The target is the HTH binding protein from Gaiavirus.

Target sequence: MPQFIDDPRWSTENVSKIMQHNGIHSPADLAKAIPISRATLYRAFGTNWSGRATERLVEAIAVRFRVPSYLLVKESPCSAPQPTKRPESGKRNRSGSRGDR

Starting nanobody binder, numbered sequentially along its chain: QVQLVESGGGSVQAGGSLRLSCVASGDTFSISVVGWFRQAPGKEREGVAALFRKFDIAYYADSVKGRFTVSLDNAKNTVYLQMNSLKPEDTALYYCAAILREPPGPLREEFYDYWGQGTQVTVSA

Structure prediction before any mutation:
């Protein structure tokens, strides 16, 4: 499992190959194959199998098409834990070791 | 049962290229993933690349991304590893391996059931 820092993003290339193999040409086609609405799928994938993934949607696709879930998403880099303070002086801060760059 | 035979190893200067081949025979229809592993002298064997045959999806170790490319020729039951921009640290015995099911980790050798005998790659500075 990738380290959770932000929502994972779809691996557009891999998702596209998996969908093409299964005859799925759009999120509308995918909605016919899994129990998730067209509107939800278009929000998750946009028009090009890209965008942010949720654990639930990754699992639904992995189960339906019998594909390892790690192929569906980009791995998050194990970077410094979003360390940038944005900061300007005098305003809301934030900082902790959890968020960053 | 599956048999795998690697070829294409050799000696090359840094910056050069080689293409390794892995020819599969036997029950090749059942192969789900073909992996490339390497073992340098005095080091443990490490995964380099894997090809998921069903989807033609490749997975690479960070150390070789952008330099190595895996591909498949189904008609010849052959998986290729194109190695470009070779470095001395790529010197190793290279193995082809196969598994009949998608593994939890495609570059982890413990999941692979079938192995070739290896082909040597030597990169001089």
């Amino acid at each position: 499992m990738p380290q959770f820092i932000d929502d994972p993003r779809w691996s557009t290339e891999n998702v596209s190959k998996i969908m093409q193999h299964n005859g799925i040409h759009s999120p509308a086609d995918l909605a016919k194959a899994i129990p998730i609405s067209r509107a939800t799928l278009y929000r998750a994938f946009g028009t090009n199998w890209s965008g942010r993934a949720t654990e639930r949607l990754v699992e639904a696709i992995a189960v339906r098409f019998r594909v390892p879930s790690y192929l569906l998403v980009k791995e998050s880099p194990c970077s410094a834990p979003q360390p940038t303070k944005r900061p300007e002086s005098g305003k809301r801060n934030r900082s902790g070791s959890r968020g960053d760059r | 049962q599956v048999q795998l035979v690697e070829s294409g190893g050799g000696s090359v200067q840094a910056g050069g290229s080689l293409r390794l081949s892995c020819v599969a025979s036997g029950d090749t229809f059942s192969i789900s993933v073909v992996g490339w592993f390497r073992q340098a002298p005095g080091k443990e064997r490490e995964g380099v690349a894997a090809l998921f045959r069903k989807f033609d999806i490749a997975y690479y170790a960070d150390s070789v991304k952008g330099r190595f490319t895996v591909s498949l020729d189904n008609a010849k039951n052959t998986v290729y590893l194109q190695m470009n921009s070779l470095k001395p640290e790529d010197t190793a015995l290279y193995y082809c391996a196969a598994i009949l099911r998608e593994p939890p980790g495609p570059l982890r050798e413990e999941f692979y059931d079938y192995w070739g005998q290896g082909t040597q790659v030597t990169v001089s500075a």

All structures and effects on binding described here come from computer predictions, not from experiments at the bench.

## Step 1: Positions 59, 102 and 103

What happens if the binder's Tyr59 goes to Lys, Glu102 to Ile and Pro103 to Phe?

Prediction: The mutations are expected to hurt badly. In the starting design, Tyr59 only grazes the target, Glu102 rests against target Pro68, and Pro103 makes a backbone hydrogen bond to target Tyr70. The variant has no reliable pose, so its contacts are unknown. Losing a rigid proline may loosen the CDR3 loop. The starting design remains the incumbent, the best so far and the base for the next step.

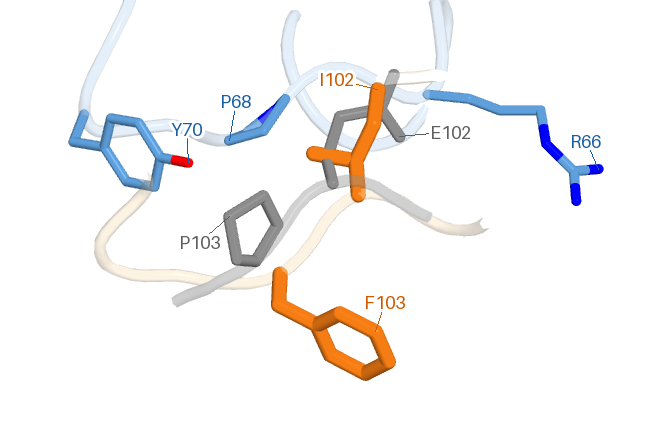
Glu102 to Ile and Pro103 to Phe, with old side chains in gray, new ones in orange, and target Arg66, Pro68 and Tyr70 in blue. Only one of the repeated predictions is pictured each time, with dashes for its possible hydrogen bonds; a bond that most other predictions lack is treated as absent in the text.

## Step 2: Positions 55, 103 and 106

How does the binder fare with Phe55 to Val, Pro103 to Phe and Pro106 to Val?

Prediction: This set is also expected to hurt a great deal. In a shifted pose, Val55 still touches target Ile18 and His21 but misses Val67, which the larger ring reaches. Phe103 loses the backbone hydrogen bond to target Tyr70, although Val106 stays against that residue. Either loss could contribute.

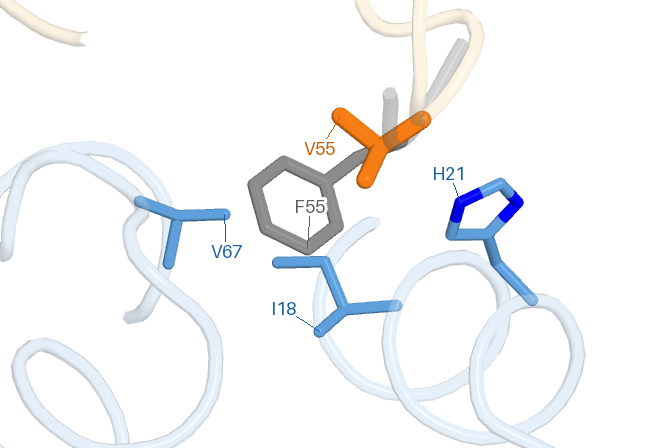
Phe55 to Val beside target Ile18, His21 and Val67.

## Step 3: Positions 54 and 106

What about Lys54 to Leu with Pro106 to Met?

Prediction: The pair is expected to hurt severely. Lys54 lies against target His21 and makes a backbone hydrogen bond to it, while Pro106 sits on target Tyr70. The variant cannot be placed with confidence. A flexible methionine may support the loop less well than proline.

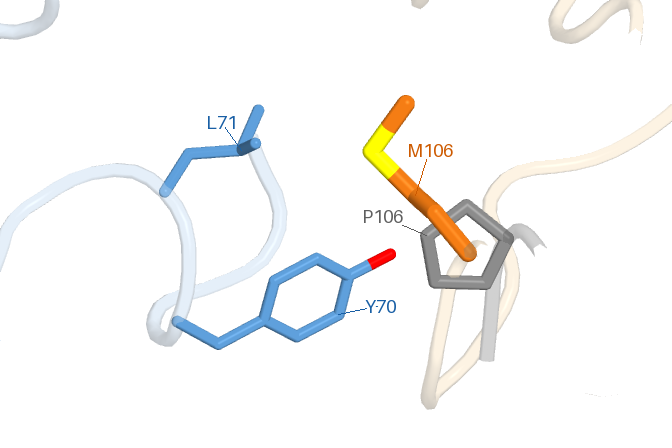
Pro106 to Met near target Tyr70 and Leu71.

## Step 4: Positions 55, 56 and 59

What follows from Phe55 to Tyr, Asp56 to Met and Tyr59 to Pro, all in the CDR2 loop?

Prediction: Little change is expected, so the incumbent stays. Tyr55 keeps the ring's packing and adds hydrogen bonds to target Asn22 and the backbone of target Phe65. Met56 retains the backbone bond to target Lys17, and Pro59 hardly meets the target. As the pose moves, binder Lys54 gains bonds to the target backbone, but some packing on target His21 and Lys17 disappears, perhaps cancelling the gains.

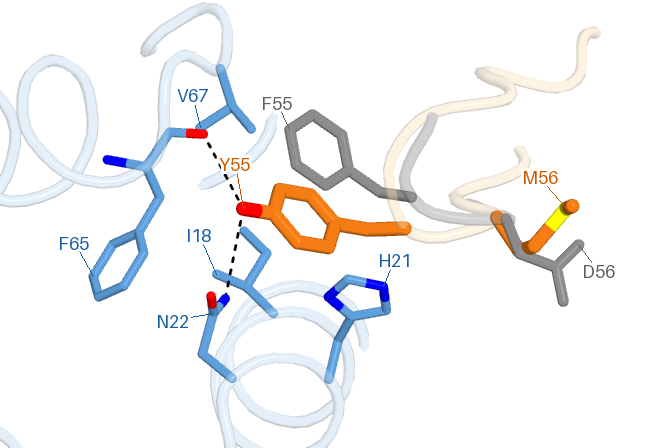
Phe55 to Tyr and Asp56 to Met with target Ile18, His21, Asn22, Phe65 and Val67.

## Step 5: Positions 56, 57 and 59

How do Asp56 to Thr, Ile57 to Tyr and Tyr59 to Phe affect the design?

Prediction: They are expected to hurt substantially. In the incumbent, Ile57 nestles among target Asn14, Lys17, Ile18 and Leu71. A tyrosine ring may be too bulky there, but no dependable pose emerges to confirm that.

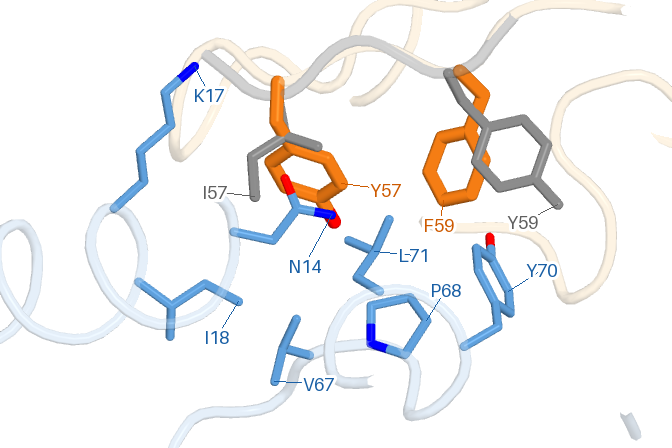
Ile57 to Tyr and Tyr59 to Phe near target Asn14, Lys17, Ile18, Tyr70 and Leu71.

## Step 6: Positions 57, 59 and 104

What if Ile57 goes to Ala, Tyr59 to Asp and Pro104 to Ala?

Prediction: The combination is expected to hurt sharply, and its placement on the target is uncertain. Alanine removes most of the side chain that meets target Ile18 and Leu71, possibly leaving a gap. Tyr59 and Pro104 only brush target Tyr70, though the proline could matter for loop shape.

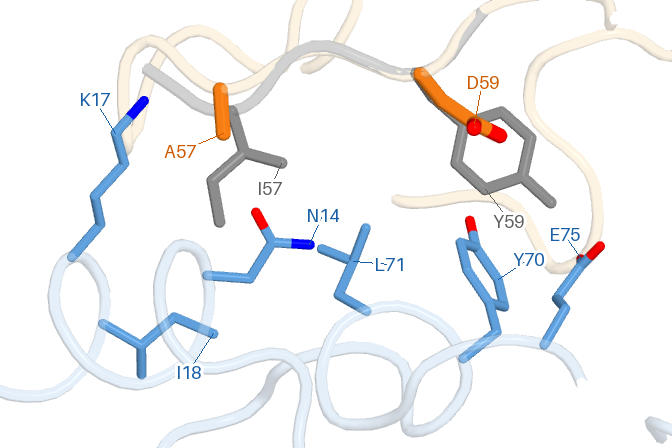
Ile57 to Ala and Tyr59 to Asp near target Asn14, Ile18, Tyr70, Leu71 and Glu75.

## Step 7: Positions 54, 55 and 57

Where do Lys54 to Leu, Phe55 to Met and Ile57 to Phe leave the binder?

Prediction: These mutations are expected to hurt greatly. The original residues together cover the target's helical surface from Asn14 to His21. All the replacements are hydrophobic, yet no trustworthy pose results, suggesting that this patch needs a matching shape as well as greasy side chains.

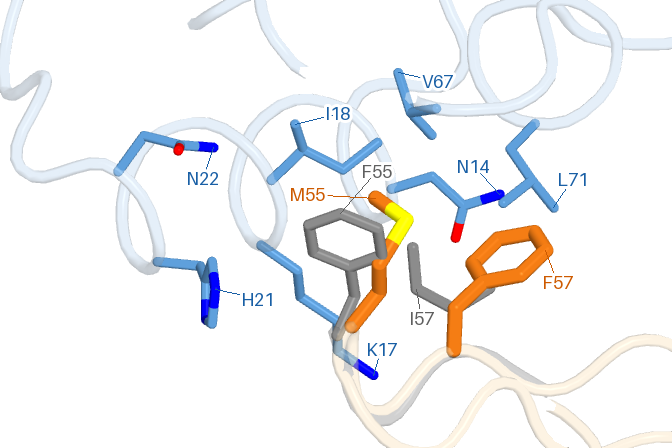
Ile57 to Phe and Phe55 to Met among target Asn14, Ile18, His21, Val67 and Leu71.

## Step 8: Positions 55 and 59

What does Phe55 to Tyr do alongside Tyr59 to Lys?

Prediction: The pair is expected to help, and this variant becomes the incumbent. Tyr55 preserves the packing on target Ile18, His21 and Val67 while hydrogen bonding to target Asn22 and the Phe65 backbone. Lys59 replaces a glancing contact with packing on target Leu71 and a salt bridge to target Glu75. The pose adjusts, and binder Lys54 stops packing against target His21. The new polar contacts plausibly outweigh that loss, but neither mutation is tested alone.

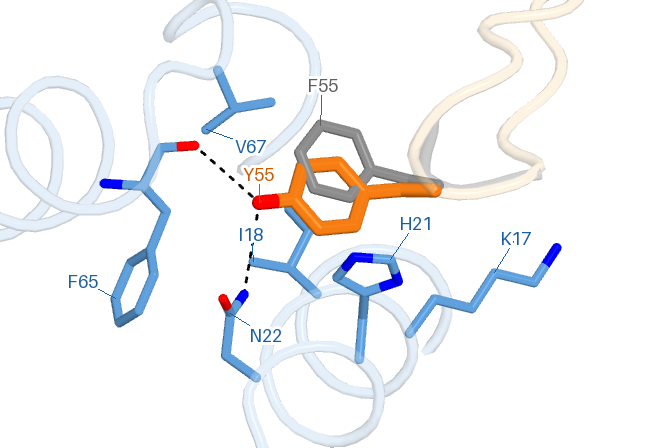
Phe55 to Tyr with target Ile18, His21, Asn22, Phe65 and Val67.

## Step 9: Positions 57 and 103

How does the new incumbent respond to Ile57 to Val and Pro103 to Phe?

Prediction: The change is expected to hurt. The shorter Val57 no longer reaches target Ile18, and Phe103 gives up the backbone hydrogen bond to target Tyr70 without finding a stable partner. The shifted binder gains other contacts, including a salt bridge from Glu102 to target Arg66, but these apparently do not compensate.

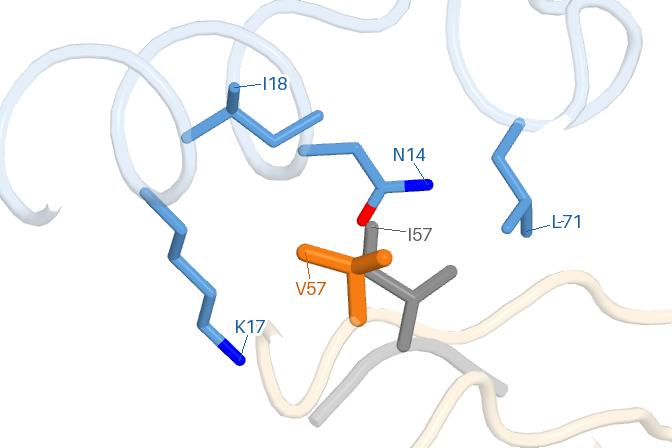
Ile57 to Val among target Asn14, Lys17, Ile18 and Leu71.

## Step 10: Positions 56 and 104

What is the effect of Asp56 to Thr with Pro104 to Asp?

Prediction: Together they are expected to hurt badly. Thr56 keeps the backbone hydrogen bond to target Lys17, and Asp104 skims target Tyr70 just as the proline does. The contacts do not explain this result.

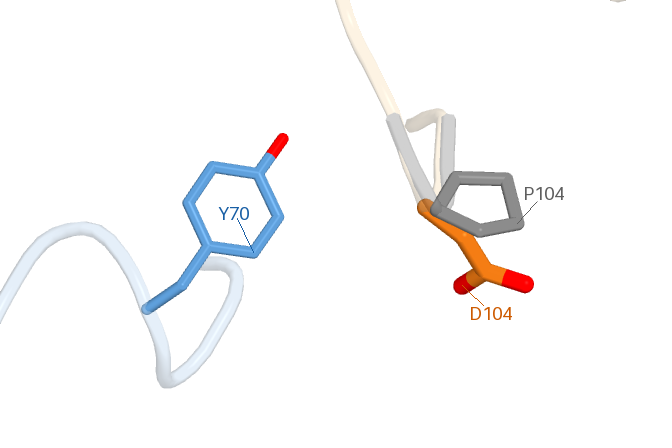
Pro104 to Asp beside target Tyr70.

## Step 11: Positions 55 and 106

What comes of Tyr55 to Leu and Pro106 to Trp?

Prediction: This pairing is expected to hurt severely. Leucine lacks the ring and hydroxyl with which Tyr55 packs and hydrogen bonds, and tryptophan is far larger than the proline resting on target Tyr70. Without a reliable pose, both remain possible causes.

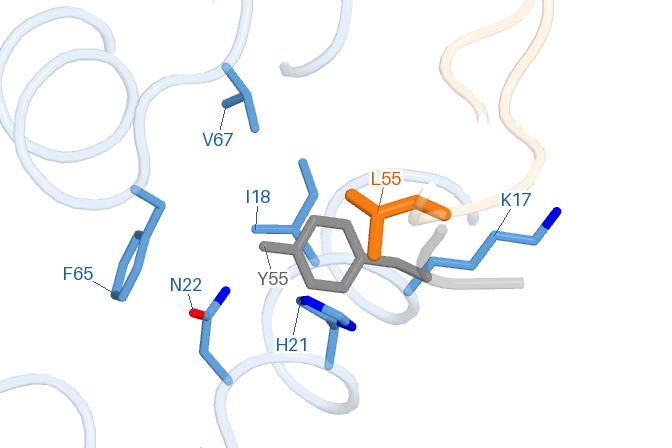
Tyr55 to Leu near target Ile18, His21, Asn22, Phe65 and Val67.

## Step 12: Positions 32, 52 and 59

How about Ser32 to Val, Phe52 to Val and Lys59 to Tyr?

Prediction: The trio is expected to hurt. Position 32 makes no lasting contact either way. Val52 keeps target Leu71 but loses Tyr70. Tyr59 packs against both and bonds to target Asn14, but gives up the Glu75 salt bridge. The pose also moves, and binder Tyr55 loses its hydrogen bonds, which may add to the cost.

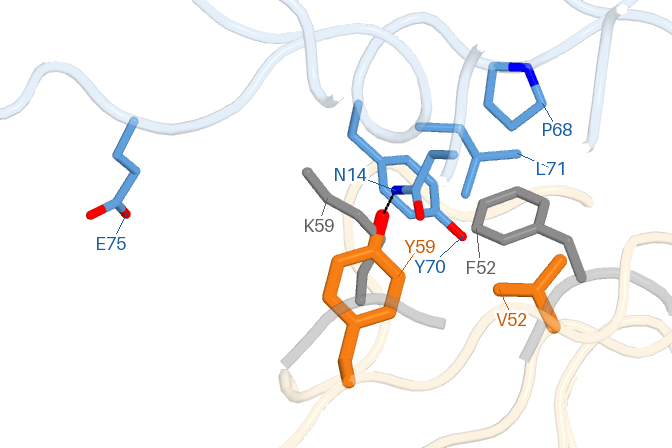
Lys59 to Tyr and Phe52 to Val with target Asn14, Tyr70, Leu71 and Glu75.

## Step 13: Positions 57 and 102

What happens with Ile57 to Thr and Glu102 to Asn?

Prediction: The mutations are expected to help, and both pass into the incumbent. Thr57 stays against target Asn14, Ile18 and Leu71 while releasing Lys17, which now forms a salt bridge with binder Asp56. Asn102 keeps the contact with target Pro68. In the adjusted pose, binder Lys54 bonds to the backbone of target Arg66, while Tyr55 loses its bond to target Phe65. A small, partly polar threonine may suit its mixed surroundings, though Asn102 could matter as much.

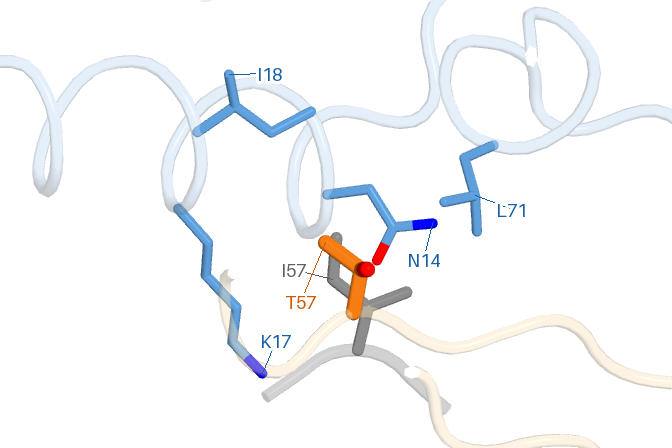
Ile57 to Thr among target Asn14, Lys17, Ile18 and Leu71.

## Step 14: Positions 106 and 111

What do Pro106 to Phe and Phe111 to Trp bring to CDR3?

Prediction: They are expected to hurt a great deal. Phe106 leaves target Tyr70 for Pro68 and Leu71, and Trp111 makes new contact with target Gln82 and Pro83. Binder Phe52 also comes off Tyr70, so the larger rings may draw the binder into a poorer fit.

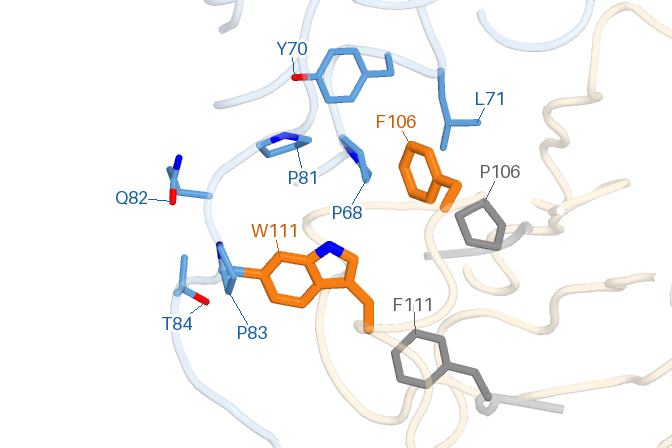
Pro106 to Phe and Phe111 to Trp with target Pro68, Tyr70, Leu71, Gln82 and Pro83.

## Step 15: Positions 58 and 113

How does the design take Ala58 to Ile and Asp113 to Tyr?

Prediction: This set is expected to hurt sharply. Ala58 makes a backbone hydrogen bond to target Asn14, whereas Asp113 has no consistent partner on the target. A bulky, branched residue at 58 might disturb that bond, but the variant's pose is too uncertain to tell.

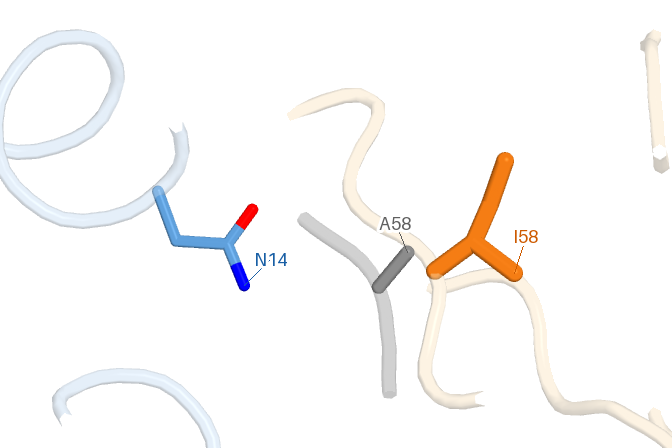
Ala58 to Ile beside target Asn14.

## Step 16: Positions 58, 59 and 100

What if Ala58 goes to Ser, Lys59 to Tyr and Leu100 to Pro?

Prediction: The combination is expected to help and becomes the incumbent. Ser58 retains the backbone bond to target Asn14. Lys59, by now lying on target Tyr70 and bonding to the backbones of Tyr70, Val73 and Glu75, yields to a ring that covers target Tyr70 and Leu71 and bonds to Ser76. Pro100, like the leucine, has no stable contact but may stiffen CDR3. Lys59 to Tyr also appears in step 12, so its value may depend on the accompanying residues and pose.

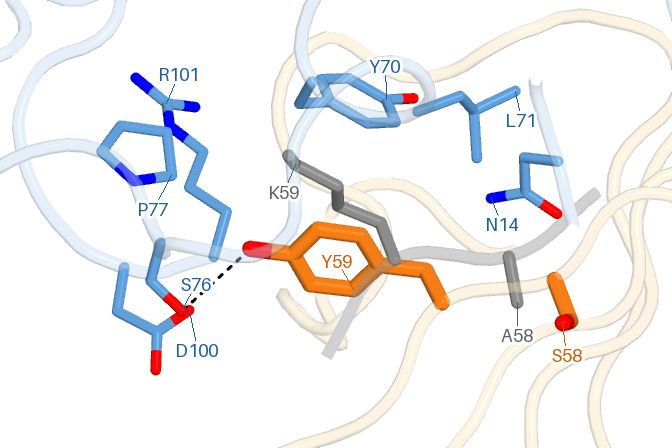
Lys59 to Tyr and Ala58 to Ser with target Asn14, Tyr70, Leu71 and Ser76.

## Step 17: Positions 32, 99 and 111

What results from Ser32 to Val, Ile99 to Ala and Phe111 to Tyr?

Prediction: The effect is expected to be roughly neutral, and the incumbent stands. Positions 32 and 99 lack lasting contacts before and after, and Tyr111 loses only a faint touch on target Arg101. The pose shifts, but these sites seem peripheral.

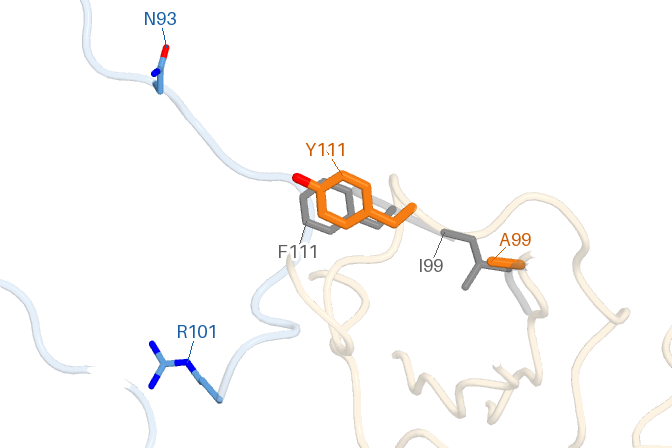
Phe111 to Tyr and Ile99 to Ala with target Asn93 and Arg101.

## What the predictions favor

The best design comes from step 16 and is predicted to be far better than the start, with a confidently modelled interface. It carries Phe55 to Tyr, Ile57 to Thr, Ala58 to Ser, Leu100 to Pro and Glu102 to Asn, with position 59 back at tyrosine.

Final sequence: QVQLVESGGGSVQAGGSLRLSCVASGDTFSISVVGWFRQAPGKEREGVAALFRKYDTSYYADSVKGRFTVSLDNAKNTVYLQMNSLKPEDTALYYCAAIPRNPPGPLREEFYDYWGQGTQVTVSA

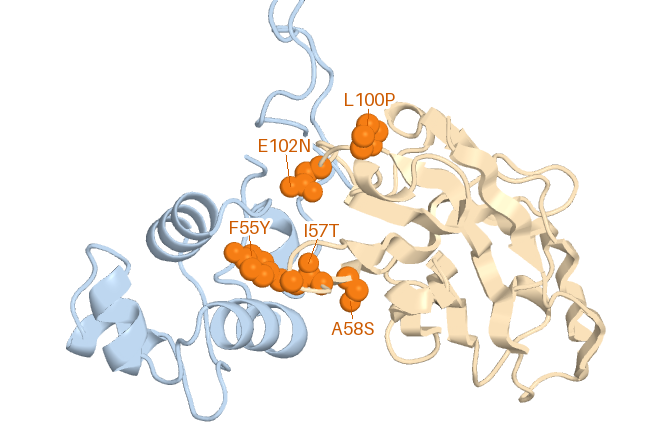
The final complex, with the target in pale blue, the binder in pale orange and side chains that differ from the start as orange spheres.

Because the mutations come in groups, preferences at single positions are inferences. The predictions favor an interface led by CDR2, with Tyr55 packing on target Ile18, His21 and Val67 and bonding to Asn22. Beside it, they favor a compact Thr57 against target Asn14 and Ile18, and a small residue at 58. Lys54 bonds to the target backbone, and Asp56 pairs with target Lys17. The rings of Phe52 and Tyr59 cover target Tyr70 and Leu71, although lysine can also serve at 59. From CDR3, Asn102 meets target Pro68, while Pro103 and Pro106 hold target Tyr70.

The predictions disfavor nonaromatic residues at binder position 55, large rings or smaller, purely hydrophobic side chains at 57, and added bulk at 58. Most consistently, they favor keeping the binder's Pro103, Pro104 and Pro106: every set of mutations that replaces one of them is expected to hurt.